The target is a DUF4468 domain-containing protein from Gammaproteobacteria. Its binding site spans the face of a β-sheet and a neighbouring helical stretch, mixing hydrophobic side chains with polar and charged ones.

Target sequence: MKRILLLSLIFFHLLTPAYAQEVKYKNIVVNLKDHWDISKGQNGELIAIKQESKQAIIISIYYPKGIEEGMQYLVASLQIPKQGLVKMKGVRLVNEDINIPLSSGMNYQANVFTTNFNKRFLISASSGTNAGVVLVTYEGEGNDTNKAINDFKTLINNIKIEAPKDGFLFNQNDLLKHN

Starting 73-residue minibinder: MRRRRLRIKLREFLVERLGPEQEPTFARLFDEDDDAVEDFLIHLFSHPPPGAVPVLQDPEFQELVAELFEEVA

Modelled complex:
């Protein structure tokens, strides 16, 4: 009986290897469906790669010293990709300055690109949170950017931001009042 | 040739603005081909370190990047 049970567990893992995995990085908890290869970028970014579908998620967080610096960085984090990525070969801005509200209550502003001569996509998204300024990049195959936006919403809805005990607090409403 | 000179200019611009402690990192990167520099720049624009924000917003830097990839446009 124990050998049969052990074989069932091994077989089950081989057939359904992509159970949810939880990764904690700073104040960010990532709960990804399927198996993603998790690594750390040179500047401390969380990098999740899914080789089977050639997808990548990159997450960074900046802890500003105050709300003014945080809002300045939030604005820069949206403008810099727009200005820089369109200089690259085979990159085109498709959706500019869109708002992506999530059912979790998080709210992202984003720019959506096709890359590699219309063969891939890239979503560059930023959110001001009480945990800091969160940047998320989502890359993948294809040029159906509406589908990519929907997939982004599904993926980042499983990303949670835990508020630091004594961090600064702001949200998109504070950004709009100060702009 | 022309692209190698542009990569060298780009490296020098970055080192001048970000500081000499960054030179070993950028020297290794800019010894690689244009695809490696492109991947690095995509990442840099997408996840800018706060200290790099002024350089990434500089029109002179952005023009060097555009010149490096000019033949695609």
């Amino acid at each position: 009986m124990k050998r049969i049970l052990l074989l069932s567990l091994i077989f089950f893992h081989l057939l359904t290897p992509a159970y949810a995995q939880e990764v904690k990085y700073k104040n960010i908890v990532v709960n990804l469906k399927d198996h993603w290869d998790i690594s750390k970028g040179q500047n401390g970014e969380l990098i999740a790669i899914k080789q089977e579908s050639k997808q990548a998620i990159i997450i960074s967080i900046y802890y500003p010293k105050g709300i003014e610096e945080g809002m300045q960085y939030l604005v820069a984090s949206l403008q810099i990709p727009k200005q820089g990525l369109v200089k690259m070969k085979g990159v085109r801005l498709v959706n500019e300055d869109i708002n992506i509200p999530l059912s979790s209550g998080m709210n992202y502003q984003a720019n959506v690109f096709t890359t590699n001569f219309n063969k891939r996509f890239l979503i560059s998204a930023s959110s001001g949170t009480n945990a800091g300024v969160v940047l998320v990049t989502y890359e993948g195959e294809g040029n159906d950017t509406n589908k990519a936006i929907n997939d982004f919403k599904t993926l980042i809805n499983n990303i949670k931001i835990e508020a630091p005990k004594d961090g600064f607090l702001f949200n998109q409403n504070d950004l709009l009042k100060h702009n | 040739m022309r692209r190698r000179r542009l990569r060298i200019k780009l490296r020098e611009f970055l080192v001048e603005r970000l500081g000499p402690e960054q030179e070993p990192t950028f020297a290794r990167l800019f010894d690689e081909d244009d695809d490696a520099v492109e991947d690095f720049l995509i990442h840099l624009f997408s996840h800018p370190p706060p200290g790099a924000v002024p350089v990434l917003q500089d029109p002179e830097f952005q023009e060097l990047v555009a010149e490096l990839f000019e033949e695609v446009a």

All structures and outcomes here come from computer prediction, with nothing measured in a lab. Each mutant is made from and compared with the working design, the best binder so far. Substitutions are always in the binder.

Q: Binder H47, in a loop, lies against target I58, I59, S60 and L135 and hydrogen-bonds to S60 and T137. How does H47E compare with the starting design?

A: It probably underperforms by a wide margin, and H47 stays. The mutant cannot be placed reliably on the target. Glutamate likely fails to replace a ring that combines packing with hydrogen bonding, and its charge may be costly to bury.

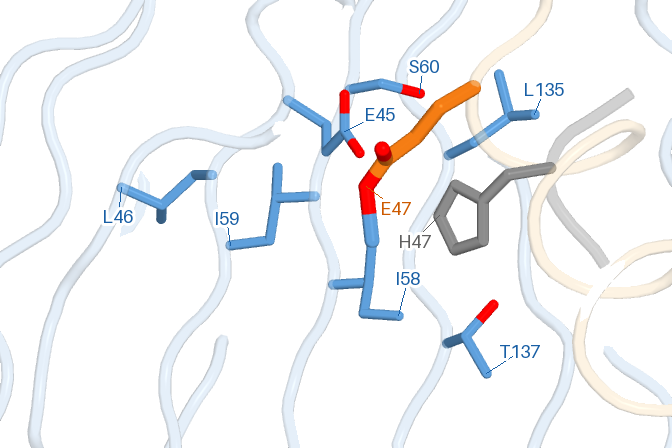
H47E, with the old side chain in gray, the new in orange, and target residues including I58, S60, L135 and T137 in blue. Here and below, any dashes link polar atoms that lie close in one sampled model; the text counts only contacts that most of the models share.

Q: Binder D35 has no stable contact, A66 rests on target K87, and F69 on target M88 and K89. What are D35N, A66G and F69H together likely to do to binding?

A: Likely nothing, and they are not kept. N35 stays free, G66 only grazes target K87, and binder F45 loses target M88. H69 keeps the old ring's partners, which may explain the tolerance.

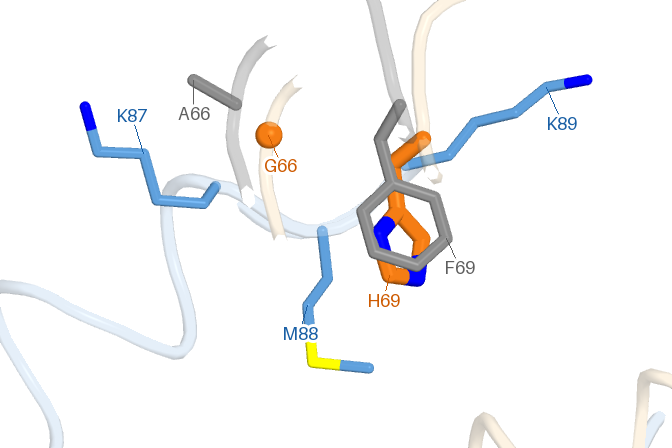
F69H and A66G beside target K87, M88 and K89.

Q: Binder Q22 has no lasting contact, H43 touches target I58 and hydrogen-bonds to target E45, and S46 skims target P81, L85, L135 and T137. True or false: the Q22K, H43R, S46A mutant is predicted to bind less tightly than the working design?

A: False; it is predicted to bind more tightly, and becomes the working design. R43 keeps target I58 and trades target E45 for a salt bridge with E139. A46 packs against target L122 while its backbone hydrogen-bonds to S124 and T137. K22 just brushes target N43, and binder Q62 moves its hydrogen bond from target Q83 to K87. The charge pair and a closer fit to the sheet plausibly help, though no substitution is tested alone.

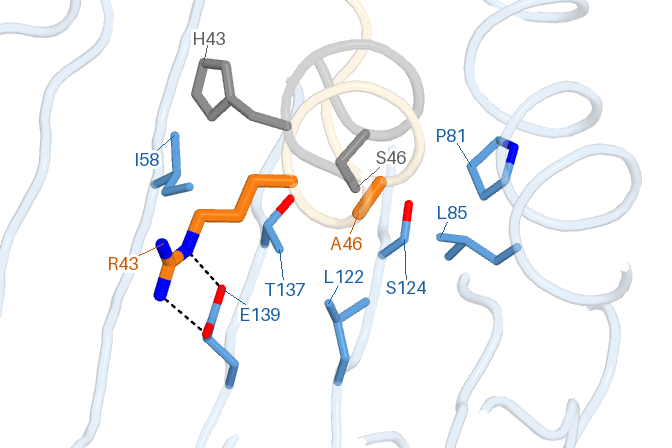
S46A and H43R with target I58, L122, S124, T137 and E139.

Q: Binder A46 meets target L122, S124 and T137, while A66 touches target K87 and F69 target M88. How does the A46D, A66P, F69M mutant compare with the working design?

A: It probably underperforms, and is dropped. P66 and M69 keep the old partners. D46 hydrogen-bonds to target S124 and T137, but loses L122 and sits near the negative E139. Charge repulsion could be responsible, as could proline straining the binder's last helix.

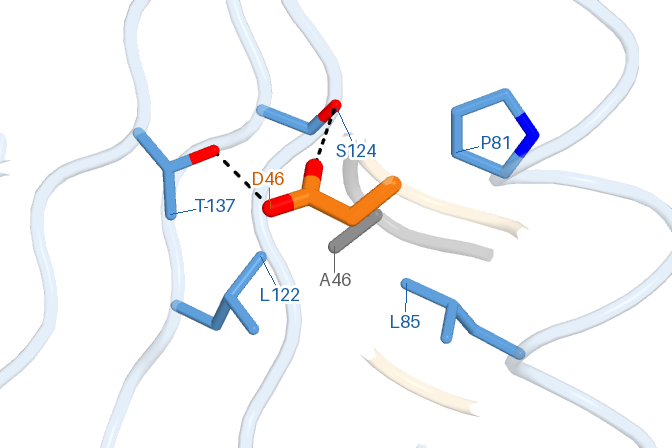
A46D among target P81, L85, L122, S124 and T137.

Q: Binder E32 lies in a loop with no regular target contact. What is E32S likely to do to binding?

A: Likely enhance it, so S32 joins the working design. Serine makes no regular contact either, and the interface does not explain the gain.

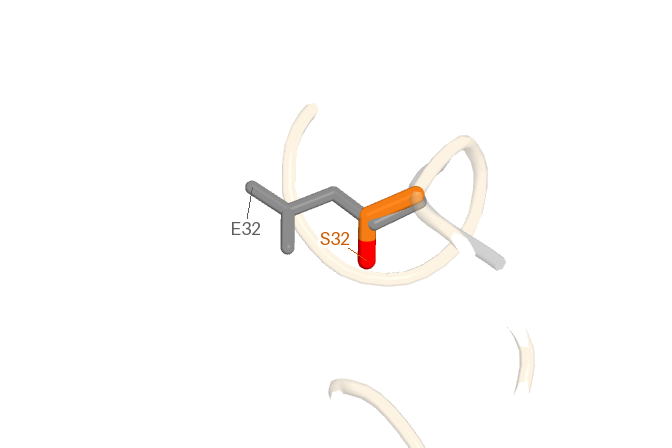
E32S, with no target residue near enough to draw.

Q: Binder T25 rests on target Q42. Binder P48 and Q57 touch target I80, and the P48 backbone hydrogen-bonds to target Y73. True or false: combining T25I, P48A and Q57L weakens predicted binding?

A: False; predicted binding is roughly equal, and the working design stands. I25 scarcely reaches target Q42, but A48 and L57 preserve the old contacts. A backbone hydrogen bond does not require proline, and alanine seems small enough for the same space.

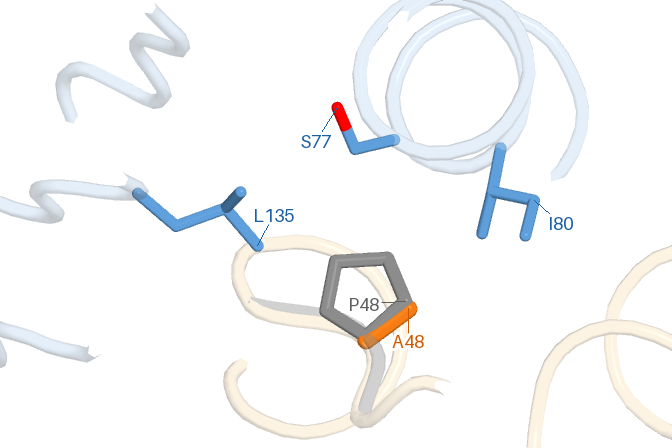
P48A near target S77, I80 and L135.

Q: Binder A46 sits against target L122, S124 and T137, L56 against target I80, and A66 against target K87. How do A46F, L56F and A66K together affect the design?

A: The mutant probably falls far short of the working design, and is discarded. F46 contacts target P81, L85, L122 and S124 but lacks the backbone hydrogen bonds. F56 keeps target I80, and K66 hardly meets target K87. The binder shifts, and its R43 loses the salt bridge to target E139. A ring at position 46 may wedge it off the sheet, although the other substitutions could contribute.

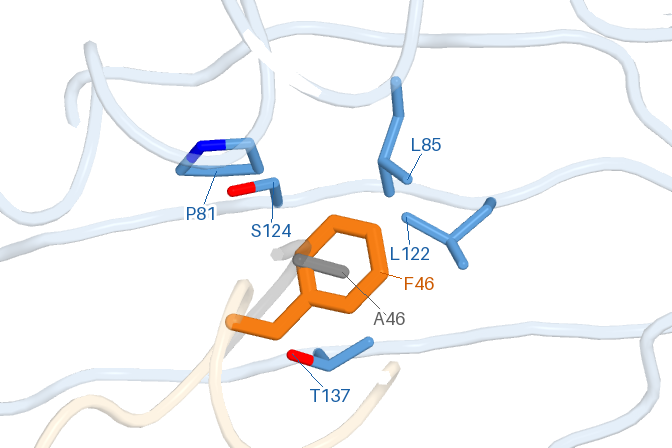
A46F with target P81, L85, L122, S124 and T137.

Q: Binder T25 contacts target Q42, R43 target I58 and E139, and P48 target Y73 and I80. What are T25R, R43Y and P48F likely to do to binding?

A: Likely diminish it greatly, so none is kept. R25 hydrogen-bonds to target Q42, and Y43 to target E45, but the E139 salt bridge is gone. F48 keeps its backbone bond and spreads over target Y73, S77, I80 and P81. The lost charge pair, crowding by the ring, or both may outweigh the added contacts.

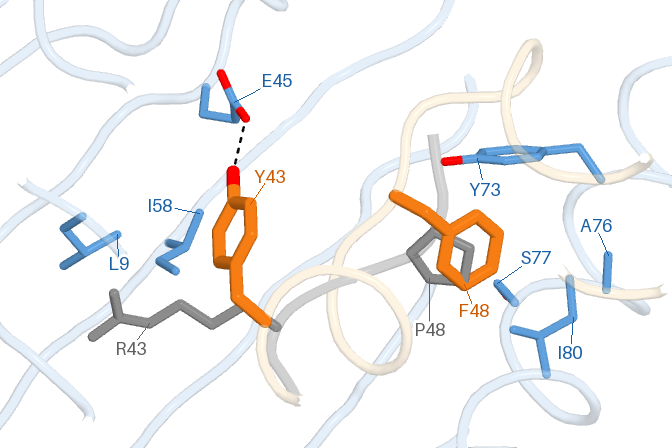
P48F and R43Y with target E45, I58, Y73, S77 and I80.

Q: Binder L41 grazes target M88, L56 leans on target I80, and E70 brushes target K89. True or false: the L41Q, L56F, E70H mutant is expected to bind less tightly?

A: True, it is expected to bind far less tightly, and is set aside. Q41 and F56 keep similar contacts and H70 settles against target K89, but binder A46 loses its hold on target L122, S124 and T137. That loss may explain the drop, though its cause is unclear. L56F also appeared in an earlier poor mutant, which makes it suspect without isolating it.

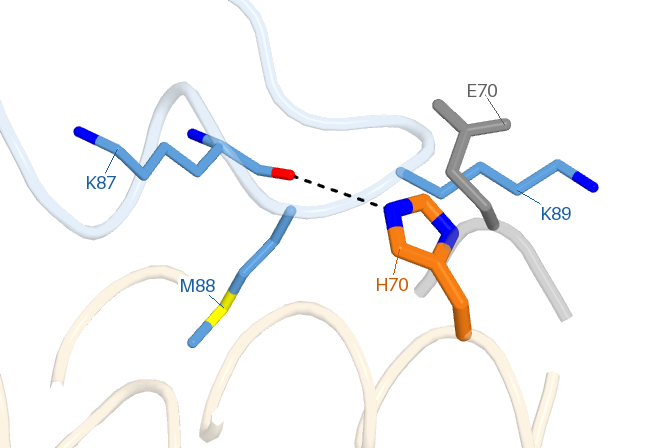
E70H beside target K87, M88 and K89.

Q: Binder P48 touches target I80, and its backbone bonds to target Y73. How does P48W compare with the working design?

A: It probably underperforms badly, so proline stays. W48 contacts target Y62, Y73, A76, S77, I80 and L135, and its backbone bond switches to target Y62. Meanwhile binder V53 loses target Y73 and A76. The large ring apparently makes room for itself by displacing a neighbour, so more contact need not mean a better fit.

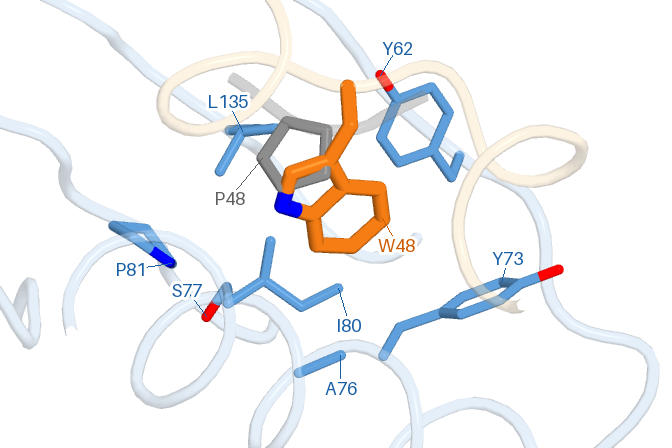
P48W among target Y62, Y73, A76, S77, I80 and L135.

Q: Binder P49 rests on target N43 and P50 on target Y62 and Y73, while the terminal A73 skims target K89. What are P49A, P50R and A73L likely to do to binding?

A: Likely very little, and the working design is unchanged. A49 makes only glancing contacts, and L73 no stable ones. R50 keeps both target tyrosines, adding a salt bridge to target E69 and a backbone hydrogen bond to target Y73. These gains may be offset by losing the prolines' rigidity.

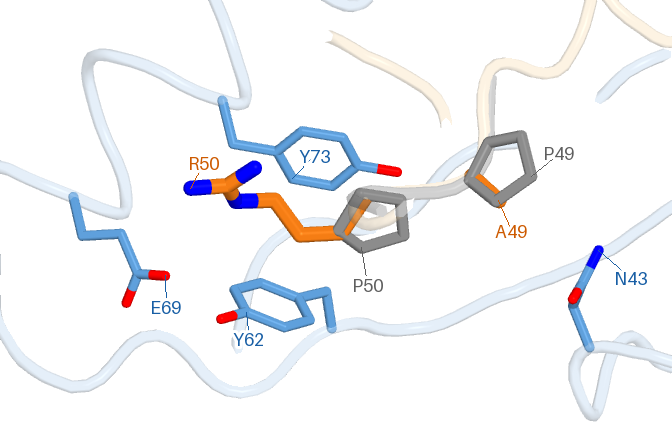
P50R and P49A with target N43, Y62, E69 and Y73.

Q: Binder T25, in the second helix, lies against target Q42. True or false: T25I alone loosens predicted binding?

A: False; predicted binding is about equal, and T25 stays. Isoleucine has no lasting target contact, suggesting that touching target Q42 contributes little.

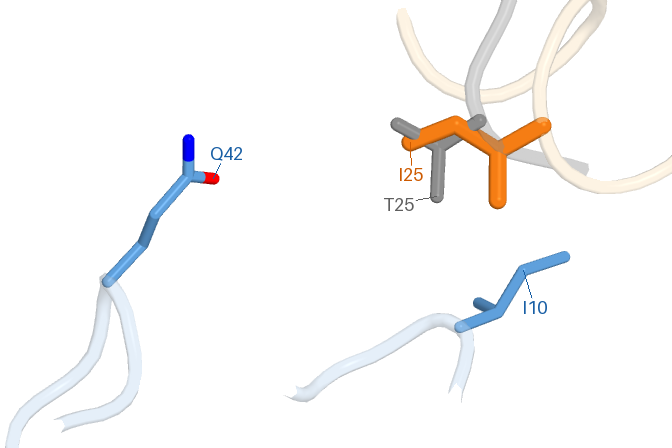
T25I with target I10 and Q42.

Q: Binder F45 covers target G84, L85 and M88. Binder V65 also packs against M88, which binder L41 just reaches. How does the L41R, F45R, V65I mutant compare with the working design?

A: It probably underperforms, and is not carried forward. R41 lies on target M88, while R45 touches target G84 and L85 and hydrogen-bonds to the G84 backbone. Binder positions 45, 65 and 69 all lose target M88. Poorer hydrophobic cover of this helix is a plausible cause, though no single substitution can be blamed.

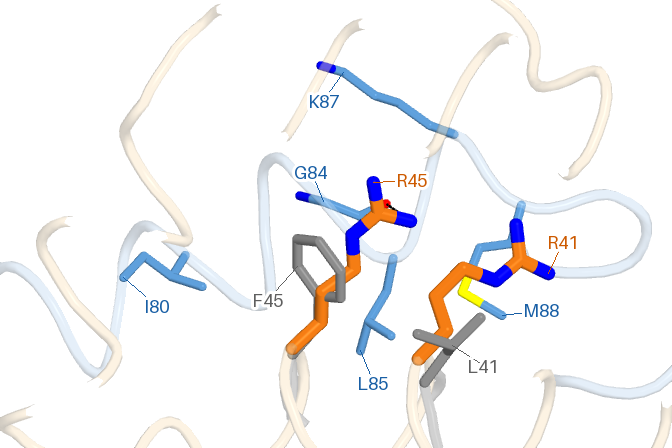
F45R and L41R near target I80, G84, L85, K87 and M88.

Q: Binder F45 contacts target G84, L85 and M88, A46 target L122, S124 and T137, and L56 target I80. What are F45D, A46L and L56G likely to do to binding?

A: Likely diminish it sharply, and they are rejected. No reliable arrangement of the complex emerges. Charge on a hydrophobic patch, bulk against the sheet and a helix loosened by glycine could each play a part.

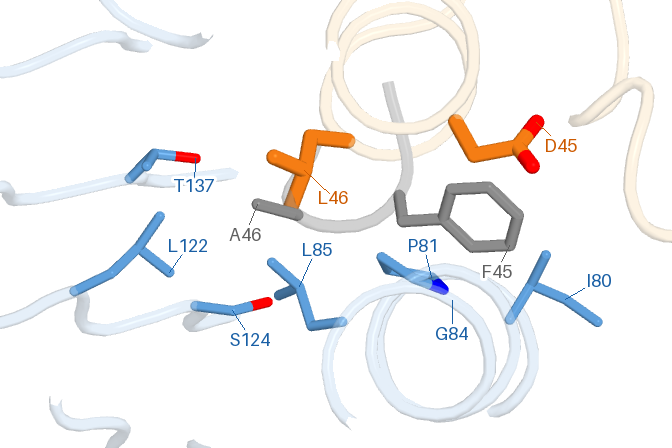
A46L and F45D with target G84, L85, L122, S124 and T137.

Q: Binder V72, near the chain's end, has no consistent target contact. True or false: the V72E mutant is predicted to bind less tightly?

A: False; predicted binding is much the same, and valine stays. Glutamate finds no partner either, so this position probably lies outside the important interface.

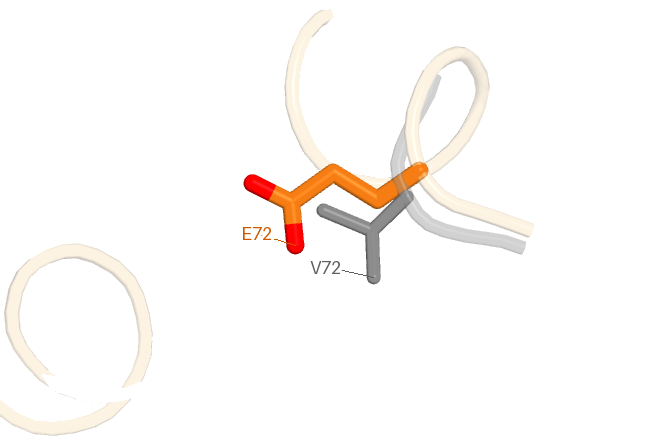
V72E, with no target residue within drawing range.

Q: Binder F45, in the third helix, lies across target G84, L85 and M88. How does F45E alone affect the design?

A: It probably underperforms the working design, which keeps F45. The glutamate reaches the same target residues, while binder A66 loses target K87. A carboxylate likely suits this nonpolar surface less well than a ring, because it gives up water without gaining a charged partner.

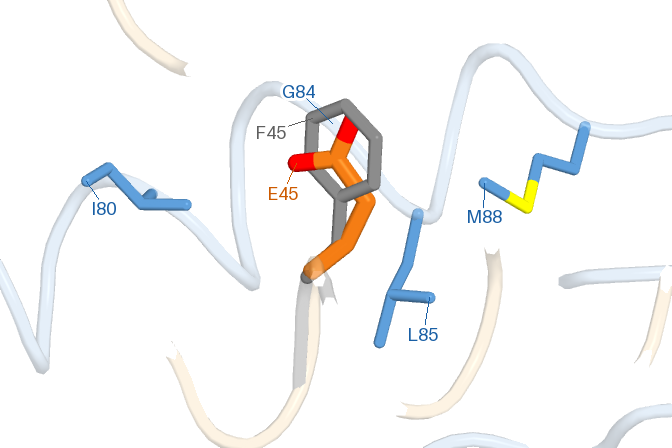
F45E against target I80, G84, L85 and M88.

Q: Binder Q62, in the last helix, hydrogen-bonds to target K87. What is Q62Y likely to do to binding?

A: Likely diminish it, so glutamine stays. The tyrosine lies along target Q83, G84 and K87 without that hydrogen bond. Binder E38, L41 and I42 gain target M88, but binder R43, V65 and A66 lose target I58, M88 and K87, respectively. The ring may nudge the helices into a poorer fit.

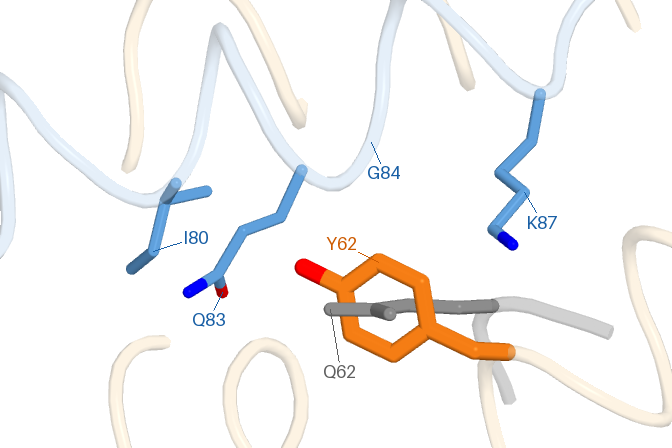
Q62Y beside target I80, Q83, G84 and K87.

The best design overall carries Q22K, E32S, H43R and S46A. It is predicted to bind better than the starting design, with a confidently modelled interface.

Final sequence: MRRRRLRIKLREFLVERLGPEKEPTFARLFDSDDDAVEDFLIRLFAHPPPGAVPVLQDPEFQELVAELFEEVA

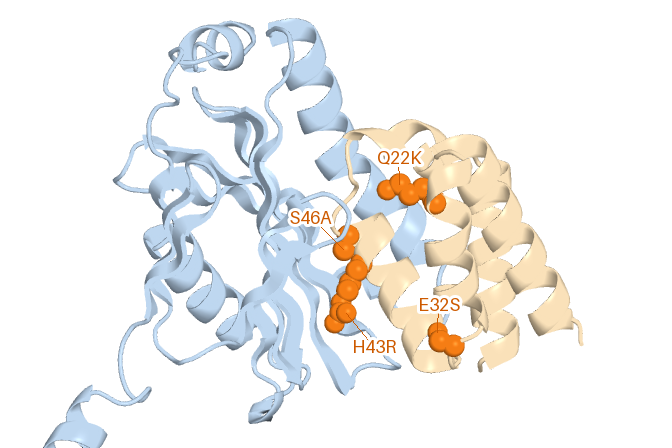
The whole final complex, with the target in pale blue, the binder in pale orange, and side chains that differ from the start as orange spheres.

Against this target's sheet, the predictions favor histidine at binder position 47, packing around target I58 and L135 and hydrogen-bonding to S60 and T137. They also favor a small residue at 46, whose backbone can reach target S124 and T137, and arginine at 43 to pair with target E139, though both preferences rest on combined substitutions. Binder position 48 is best kept compact, as proline or alanine, beside target Y73 and I80.

Along the target's helix, the predictions favor phenylalanine at binder position 45 over target G84, L85 and M88, and glutamine at 62 bonding to target K87. In the model, binder V53 and L56 add hydrophobic cover on target I80, as do binder V65 and F69 on target M88. Serine at binder position 32 is favored for reasons the contacts do not reveal, while 25 and 72 tolerate the single substitutions tried.

The clearest things to avoid in the binder are glutamate at 45 or 47, tryptophan at 48 and tyrosine at 62. With less certainty, the predictions also disfavor bulk or negative charge at 46, arginine at 45, and phenylalanine or glycine at 56.